The target was a barstar family protein from Burkholderia.

Target sequence: MTKVFVDTTKIADWPSFHRVFSQIFGFPAFYGNNMAALVDCLSYLDEPEAAMTSLHVKPGETLAIQLGAVVSFRRRCPELFVTCPQQTGPVRT

Starting nanobody sequence: QVQLQESGGGLVQPGGSLRLSCAASGSTKSLDVFGWYRQDPGKGRELVALIFKDGITIYAGSVKGRFTISRDNAKNTVYLEMSSLKPEDTAVYYCNAEELTSSENQNQFWGQGTQVTVSS

Structure prediction before any mutation:
């Protein structure tokens, strides 16, 4: 299982959330900065040729997203925390 | 690799203004976010402001509307314009820079700190 670390001390609102995620995963420049775009880009993690991410997993592999400083992040940003993905799996949308 | 050098601290009266500078040198192209933190004696470092390379900014609530963070990419320098200073703003101010990666071992860099004292 591949693990990805997200430094949530650099997240305080939706713009910074999408900036951090787009940088960590290497989303393309046309990334829409919304949750539908996030889910769409993450659905290509096992498809490097699609060029939707710079980070990749093997087909069928689960990705674990580890949130740094999670207790503080949940307190500071409860809406962002509830919405934040913590795992992706082989199921495609 | 990356060196950060703060300047511009000093003694100022309440209501006064200061401009802090943080000059970055070394392998700076990979840095994704710069920030200013401050520290009271015996306490941990507190976030003051962040600026991302695309210009997104974040401010601590206690400084919002009084402080402005900005970046001059040509000079690899980050600024903190501080106005309407209060005695509670007295602290050592640290510049921070980070390369955002997927690894738990994040590449963060700190300056040496510059003292700001607000007192009559």
């Amino acid at each position: 299982m591949t693990k990805v670390f997200v430094d949530t001390t650099k997240i305080a609102d939706w713009p910074s959330f999408h900036r951090v995620f787009s940088q960590i995963f290497g989303f393309p420049a046309f990334y829409g900065n919304n949750m539908a775009a996030l889910v769409d880009c993450l659905s290509y993690l096992d498809e490097p040729e699609a060029a939707m991410t710079s980070l990749h997993v093997k087909p069928g592999e689960t990705l674990a997203i580890q949130l740094g400083a999670v207790v503080s992040f949940r307190r500071r940003c409860p809406e962002l925390f509830v919405t934040c993905p913590q795992q992706t799996g082989p199921v495609r949308t | 690799q990356v060196q950060l050098q703060e300047s511009g601290g000093g003694l100022v009266q309440p209501g006064g203004s200061l401009r802090l500078s943080c000059a970055a040198s070394g392998s700076t192209k990979s840095l994704d976010v710069f920030g200013w933190y401050r520290q009271d004696p015996g306490k941990g470092r507190e976030l003051v402001a962040l600026i991302f390379k695309d210009g997104i900014t974040i401010y601590a609530g206690s400084v919002k509307g009084r402080f402005t963070i900005s970046r001059d990419n040509a000079k690899n320098t980050v600024y903190l314009e501080m106005s309407s200073l209060k005695p509670e703003d007295t602290a050592v101010y640290y510049c921070n820079a980070e390369e955002l990666t997927s690894s738990e071992n994040q590449n963060q860099f700190w300056g040496q700190g510059t003292q700001v004292t607000v007192s009559s």

Every structure, and every verdict on whether an edit strengthened, weakened or preserved binding, was computed rather than measured.

The first variant carried L100->F in the binder's CDR3, where leucine rested against the target's helical residues V20 and Q23. The edit was predicted to leave the binder holding the target less tightly, so the starting design remained the parent, the best design so far and the basis for the next edit. Phenylalanine kept both contacts and added target K10 and I24, while binder I56 reached target R19. These gains did not explain the loss, though the ring may have fitted awkwardly.

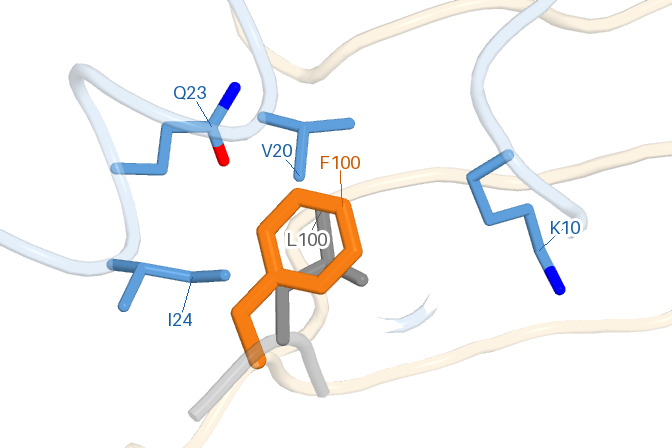
L100->F beside target K10, V20, Q23 and I24, with the old side chain gray, the new one orange and target residues blue. Dashes in these pictures mark polar contacts in a single prediction; the text follows the consensus of the predictions, so the two can differ.

S102->I altered a CDR3 serine that touched target V4 and made a backbone-to-backbone hydrogen bond with target F5, on a strand. Predicted binding resembled that of the parent, which was retained. Isoleucine preserved both interactions and also met target I24. The backbone bond, available to either residue, probably mattered more than the side chain.

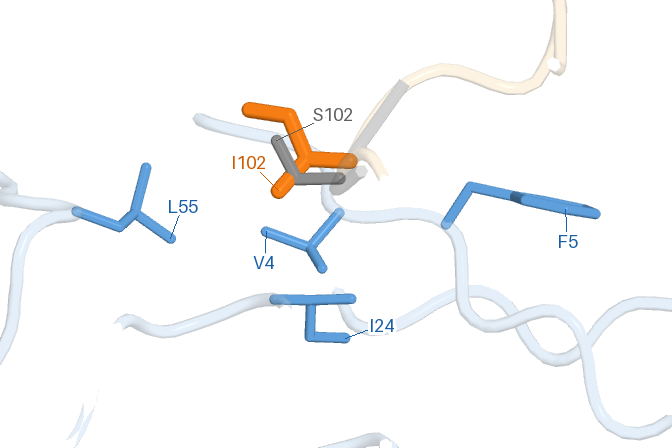
S102->I with target V4, F5, I24 and L55.

E98->S replaced a CDR3 glutamate that lay against target D7 and K10, close to the like charge of the first and salt-bridged to the second. The modelled complex was far weaker than the parent's, and the edit was dropped. The variant could not be placed reliably on the target. Short, neutral serine presumably gave up an attraction to the lysine that outweighed any repulsion from the aspartate.

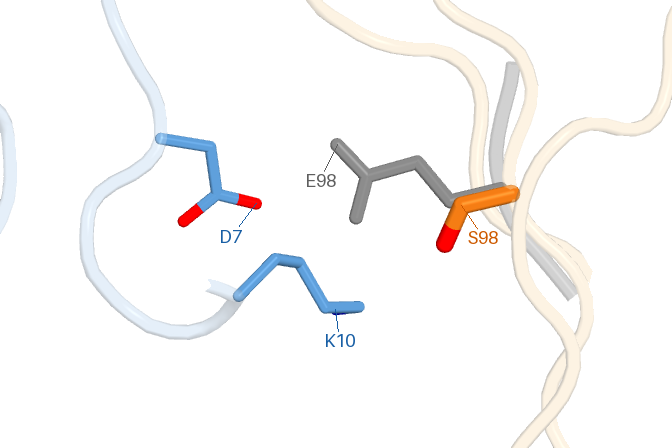
E98->S laid onto the parent's pose, with target D7 and K10.

N96->E changed a CDR3 asparagine that only grazed target K10. So edited, the binder was expected to bind more strongly, and it became the parent. Glutamate formed a salt bridge with that lysine, and binder I56 gained contact with target R19. The added length and charge probably let E96 join binder E98 around the lysine's positive tip.

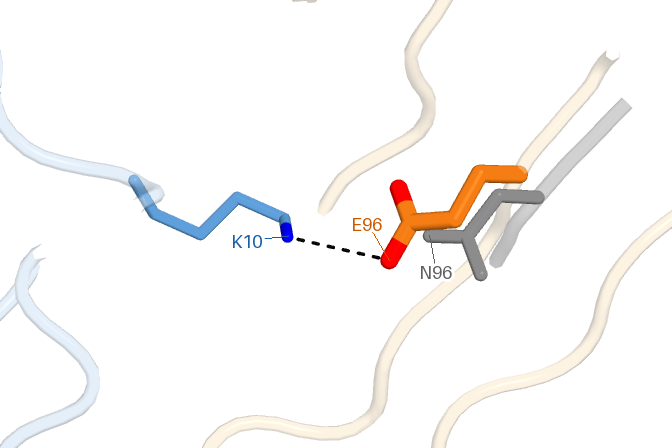
N96->E with target K10.

In this new parent, S102->G removed the side chain that touched target V4. The edit probably left binding about as tight, according to the prediction, and was not kept. Glycine lost that contact but held the backbone bond to target F5, again suggesting that the main chain did the work here. Elsewhere, binder D54 settled against target R19 as binder I56 withdrew, and binder E98 touched target D7.

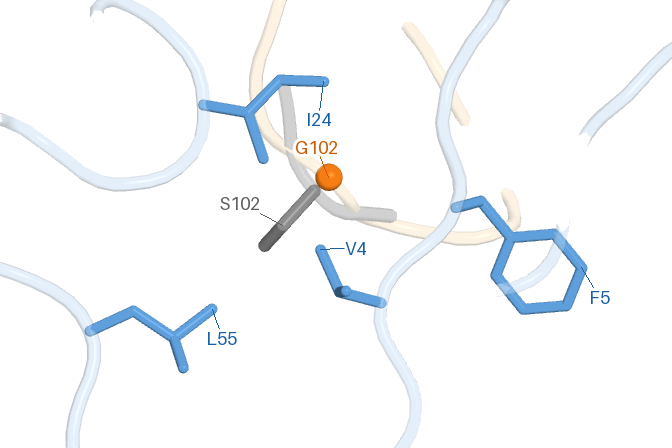
S102->G with target V4, F5, I24 and L55.

D54->E lengthened the CDR2 aspartate that formed a salt bridge with R19 on the target's helix. Computed binding trailed the parent's by a wide margin, so aspartate stayed. No dependable binding arrangement emerged. Because the charge was unchanged, the extra methylene may have carried the carboxylate beyond its best position for pairing with the arginine.

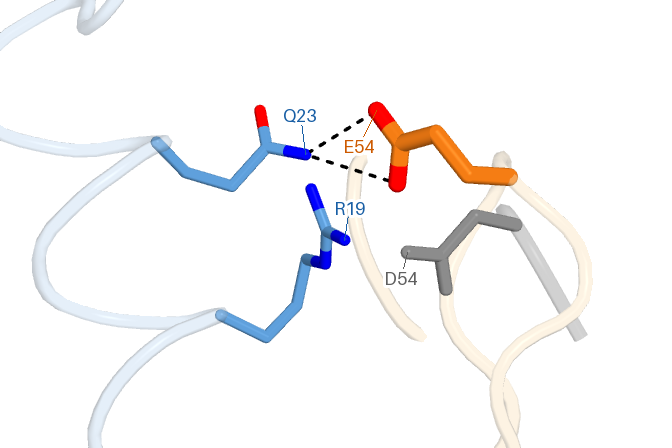
D54->E with target R19 and Q23.

I58->K replaced a CDR2 isoleucine that leaned on target A12 and S16. The complex was predicted to be much looser than the parent's, and the variant was set aside. Its placement was uncertain, leaving no contacts to interpret. A long, charged side chain may have been hard to accommodate where the target's loop met its helix.

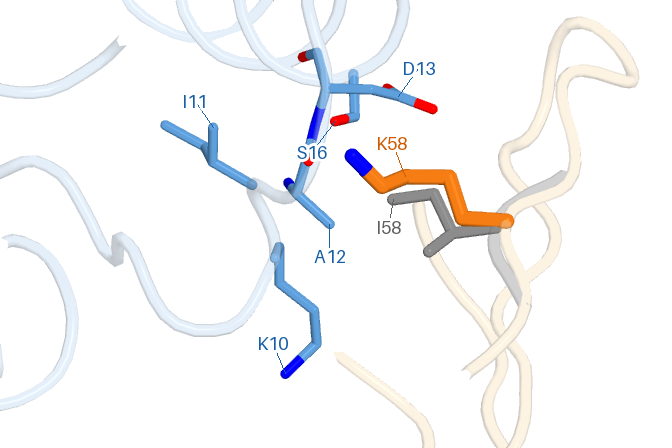
I58->K laid onto the parent's pose, with target K10, I11, A12, D13 and S16.

D32->E extended a CDR1 aspartate that touched target Q23 and hydrogen-bonded to it. With this edit, the binder was expected to bind far less strongly, and the parent stood. The model settled on no trustworthy orientation. Hydrogen bonds depend on distance and angle, so the longer acid may have been unable to meet the glutamine in the same way.

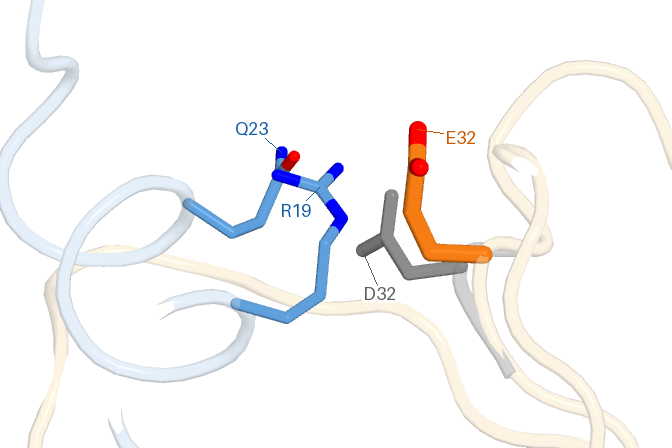
D32->E laid onto the parent's pose, with target R19 and Q23.

E98->I put a hydrophobic residue in place of the glutamate near target D7, which now shared target K10 with binder E96. The edit was predicted to loosen binding greatly and was discarded. The bound geometry remained unresolved. Isoleucine, like serine, could not form a salt bridge, suggesting that E96 supplemented E98 without being able to replace it.

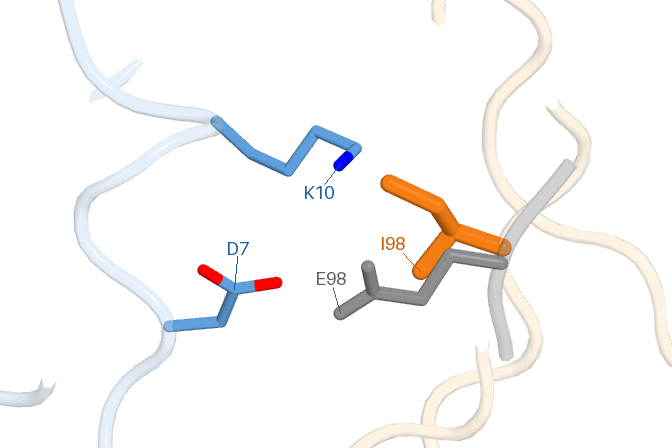
E98->I laid onto the parent's pose, with target D7 and K10.

T101->I changed a CDR3 threonine that made only glancing contact with target F5 and I24. Predicted binding fell far behind the parent's, and threonine was retained. No reliable complex was obtained, and the slight original contacts did not explain the loss. The hydroxyl may have helped shape the loop.

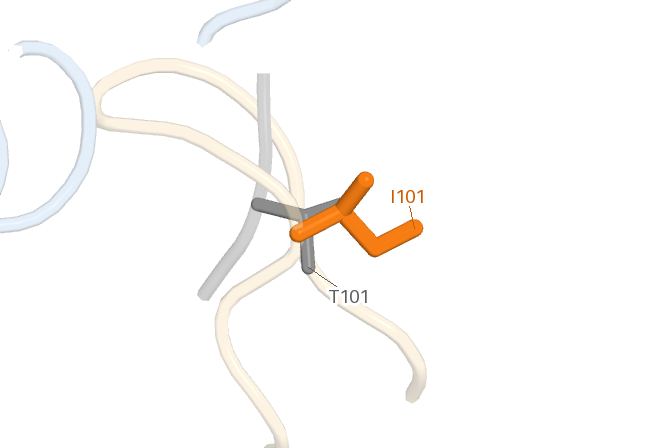
T101->I laid onto the parent's pose, with no target residue close enough to draw.

F52->W enlarged a CDR2 ring that sat against target K10, S16, R19 and V20. The modelled complex held together far less tightly than the parent's, and the edit was rejected. The variant's position on the target was in doubt. Tryptophan remained aromatic, but its fused rings were probably too bulky for a site that suited phenylalanine.

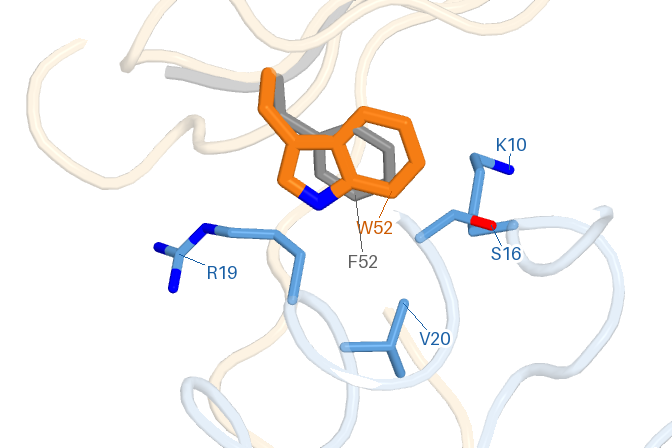
F52->W laid onto the parent's pose, with target K10, S16, R19 and V20.

L100->V shortened the CDR3 leucine lying against target V20 and Q23. Edited this way, the binder was expected to bind much more weakly, so leucine stayed. No convincing fit was found. Valine, which branches nearer the backbone, may have fallen short of the helix. Together with the phenylalanine variant, this suggested that shape mattered beyond hydrophobicity alone.

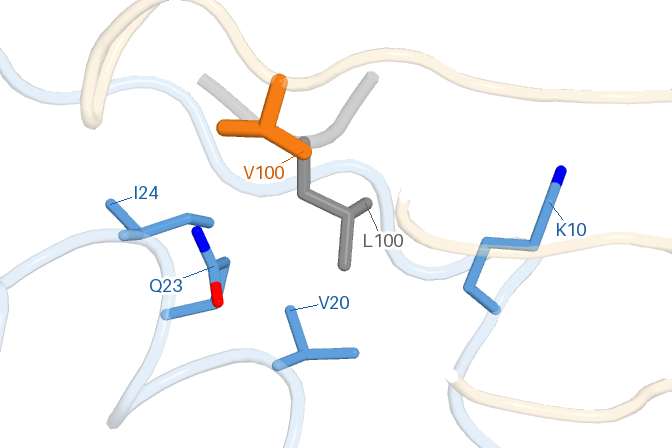
L100->V laid onto the parent's pose, with target K10, V20, Q23 and I24.

D54->G removed the CDR2 carboxylate paired with target R19. In the prediction, this left the binder gripping the target far less tightly, and the parent was unchanged. The new contacts could not be established. Glycine offered no charge and glutamate had offered it at a different reach, so the site appeared to need both aspartate's charge and its length.

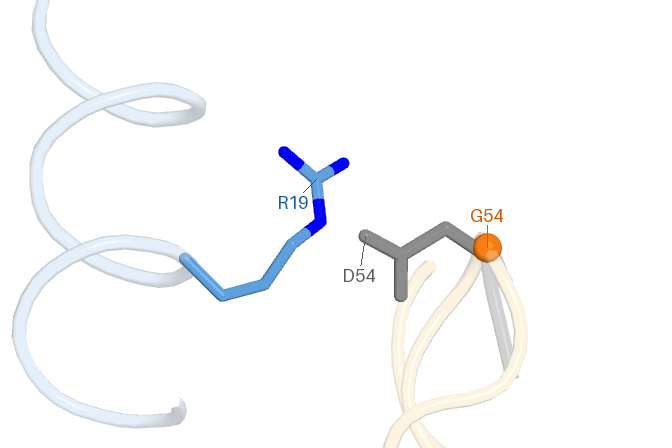
D54->G laid onto the parent's pose, with target R19.

I58->G removed the CDR2 side chain resting on target A12 and S16. Predicted binding far surpassed the parent's, and this variant, which also carried E96, became the parent. Glycine only brushed target A12, D13 and S16, but the binder's framework gained contacts: Y37 hydrogen-bonded to the backbone of target T9, and L47 met target A12 and R76. Binder S102 lost contact with target V4. Removing bulk may have let the framework settle closer, which would also fit the result with lysine.

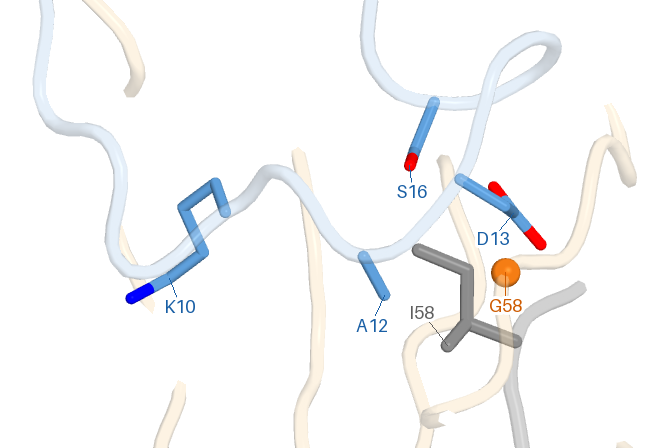
I58->G with target K10, A12, D13 and S16.

F52->Y added a hydroxyl to the CDR2 ring, which now lay against target S16, R19 and V20. The computed complex was much weaker than the parent's, and phenylalanine was kept. The variant had no well-defined placement. As with tryptophan, a larger side chain may have crowded the site, and burying an unpaired hydroxyl could have added to the cost.

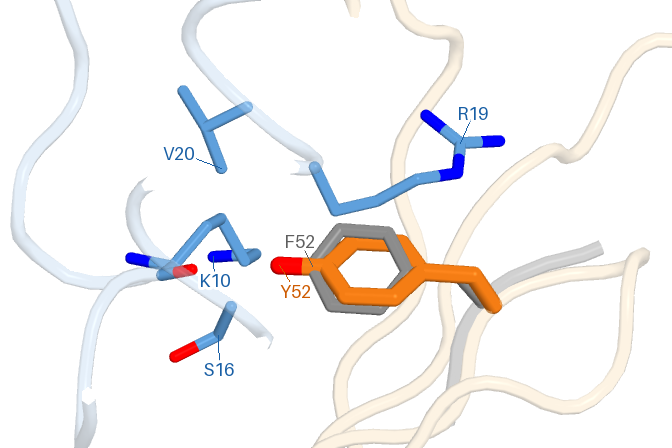
F52->Y laid onto the parent's pose, with target K10, S16, R19 and V20.

T57->Y replaced a CDR2 threonine that skimmed target D13 and P15. With this edit, the binder was expected to bind less strongly, so the parent was retained. Tyrosine made the same faint contacts, while binder L100 gained contact with target K10 and binder E104 lost a hydrogen bond to target Q66. The ring may have shifted the binder without gaining a useful interaction of its own.

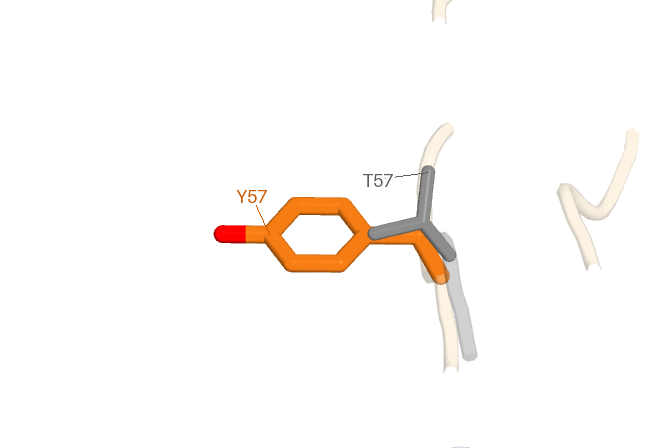
T57->Y, with no target residue close enough to draw.

E98->I was tried again, now in the parent carrying G58, where the glutamate still sat near target D7 and bridged to target K10. The edit was predicted to leave binding far weaker and was not adopted. Isoleucine made no consistent contact with the target. The added framework contacts apparently could not make up for the lost salt bridge.

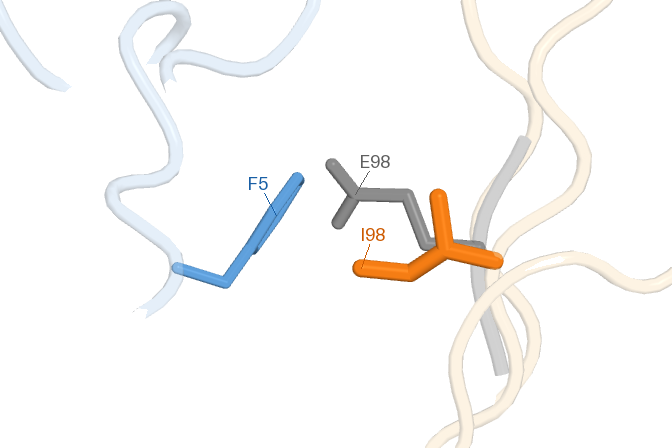
E98->I with the parent laid onto the variant's pose, showing target F5.

D32->N exchanged the CDR1 acid hydrogen-bonded to target Q23 for an amide of similar size. Computed binding lagged far behind the parent's, and aspartate remained. The model gave no secure arrangement to inspect. Since glutamate had kept the charge and asparagine the size, the position probably depended on both.

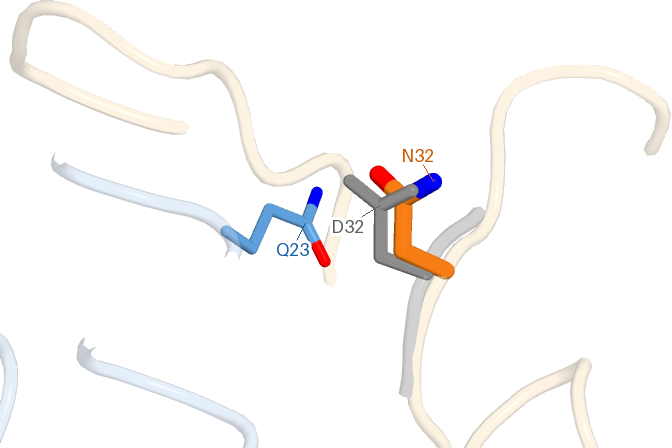
D32->N laid onto the parent's pose, with target Q23.

The best design combined N96->E and I58->G. It was predicted to bind far more strongly than the starting nanobody, and its interface was modelled with confidence.

Final sequence: QVQLQESGGGLVQPGGSLRLSCAASGSTKSLDVFGWYRQDPGKGRELVALIFKDGITGYAGSVKGRFTISRDNAKNTVYLEMSSLKPEDTAVYYCEAEELTSSENQNQFWGQGTQVTVSS

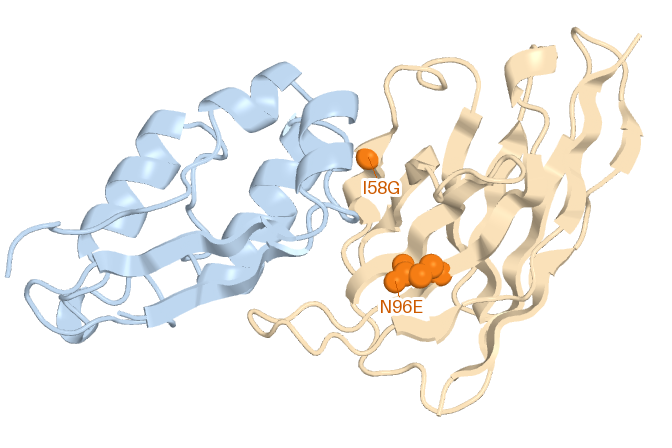
The whole final complex, with the target pale blue, the binder pale orange and the edited positions 96 and 58 marked by orange spheres.

Against this target, the predictions favored a binder that surrounded target K10 with salt bridges from E96 and E98, a hydrogen bond from Y37, and nonpolar contacts from V33 and L50. Along the target's helix they favored short acids, with binder D54 facing target R19 and binder D32 facing target Q23, and closely fitted hydrophobic residues, binder F52 and L100, around target V20. Glycine was preferred at binder position 58, apparently allowing the framework to approach, while position 102 bonded to target F5 through its backbone and tolerated different side chains. The changes to avoid in the binder were removing the charge at 98, altering length or charge at 32 or 54, enlarging 52, resizing 100, and introducing lysine at 58, tyrosine at 57 or isoleucine at 101.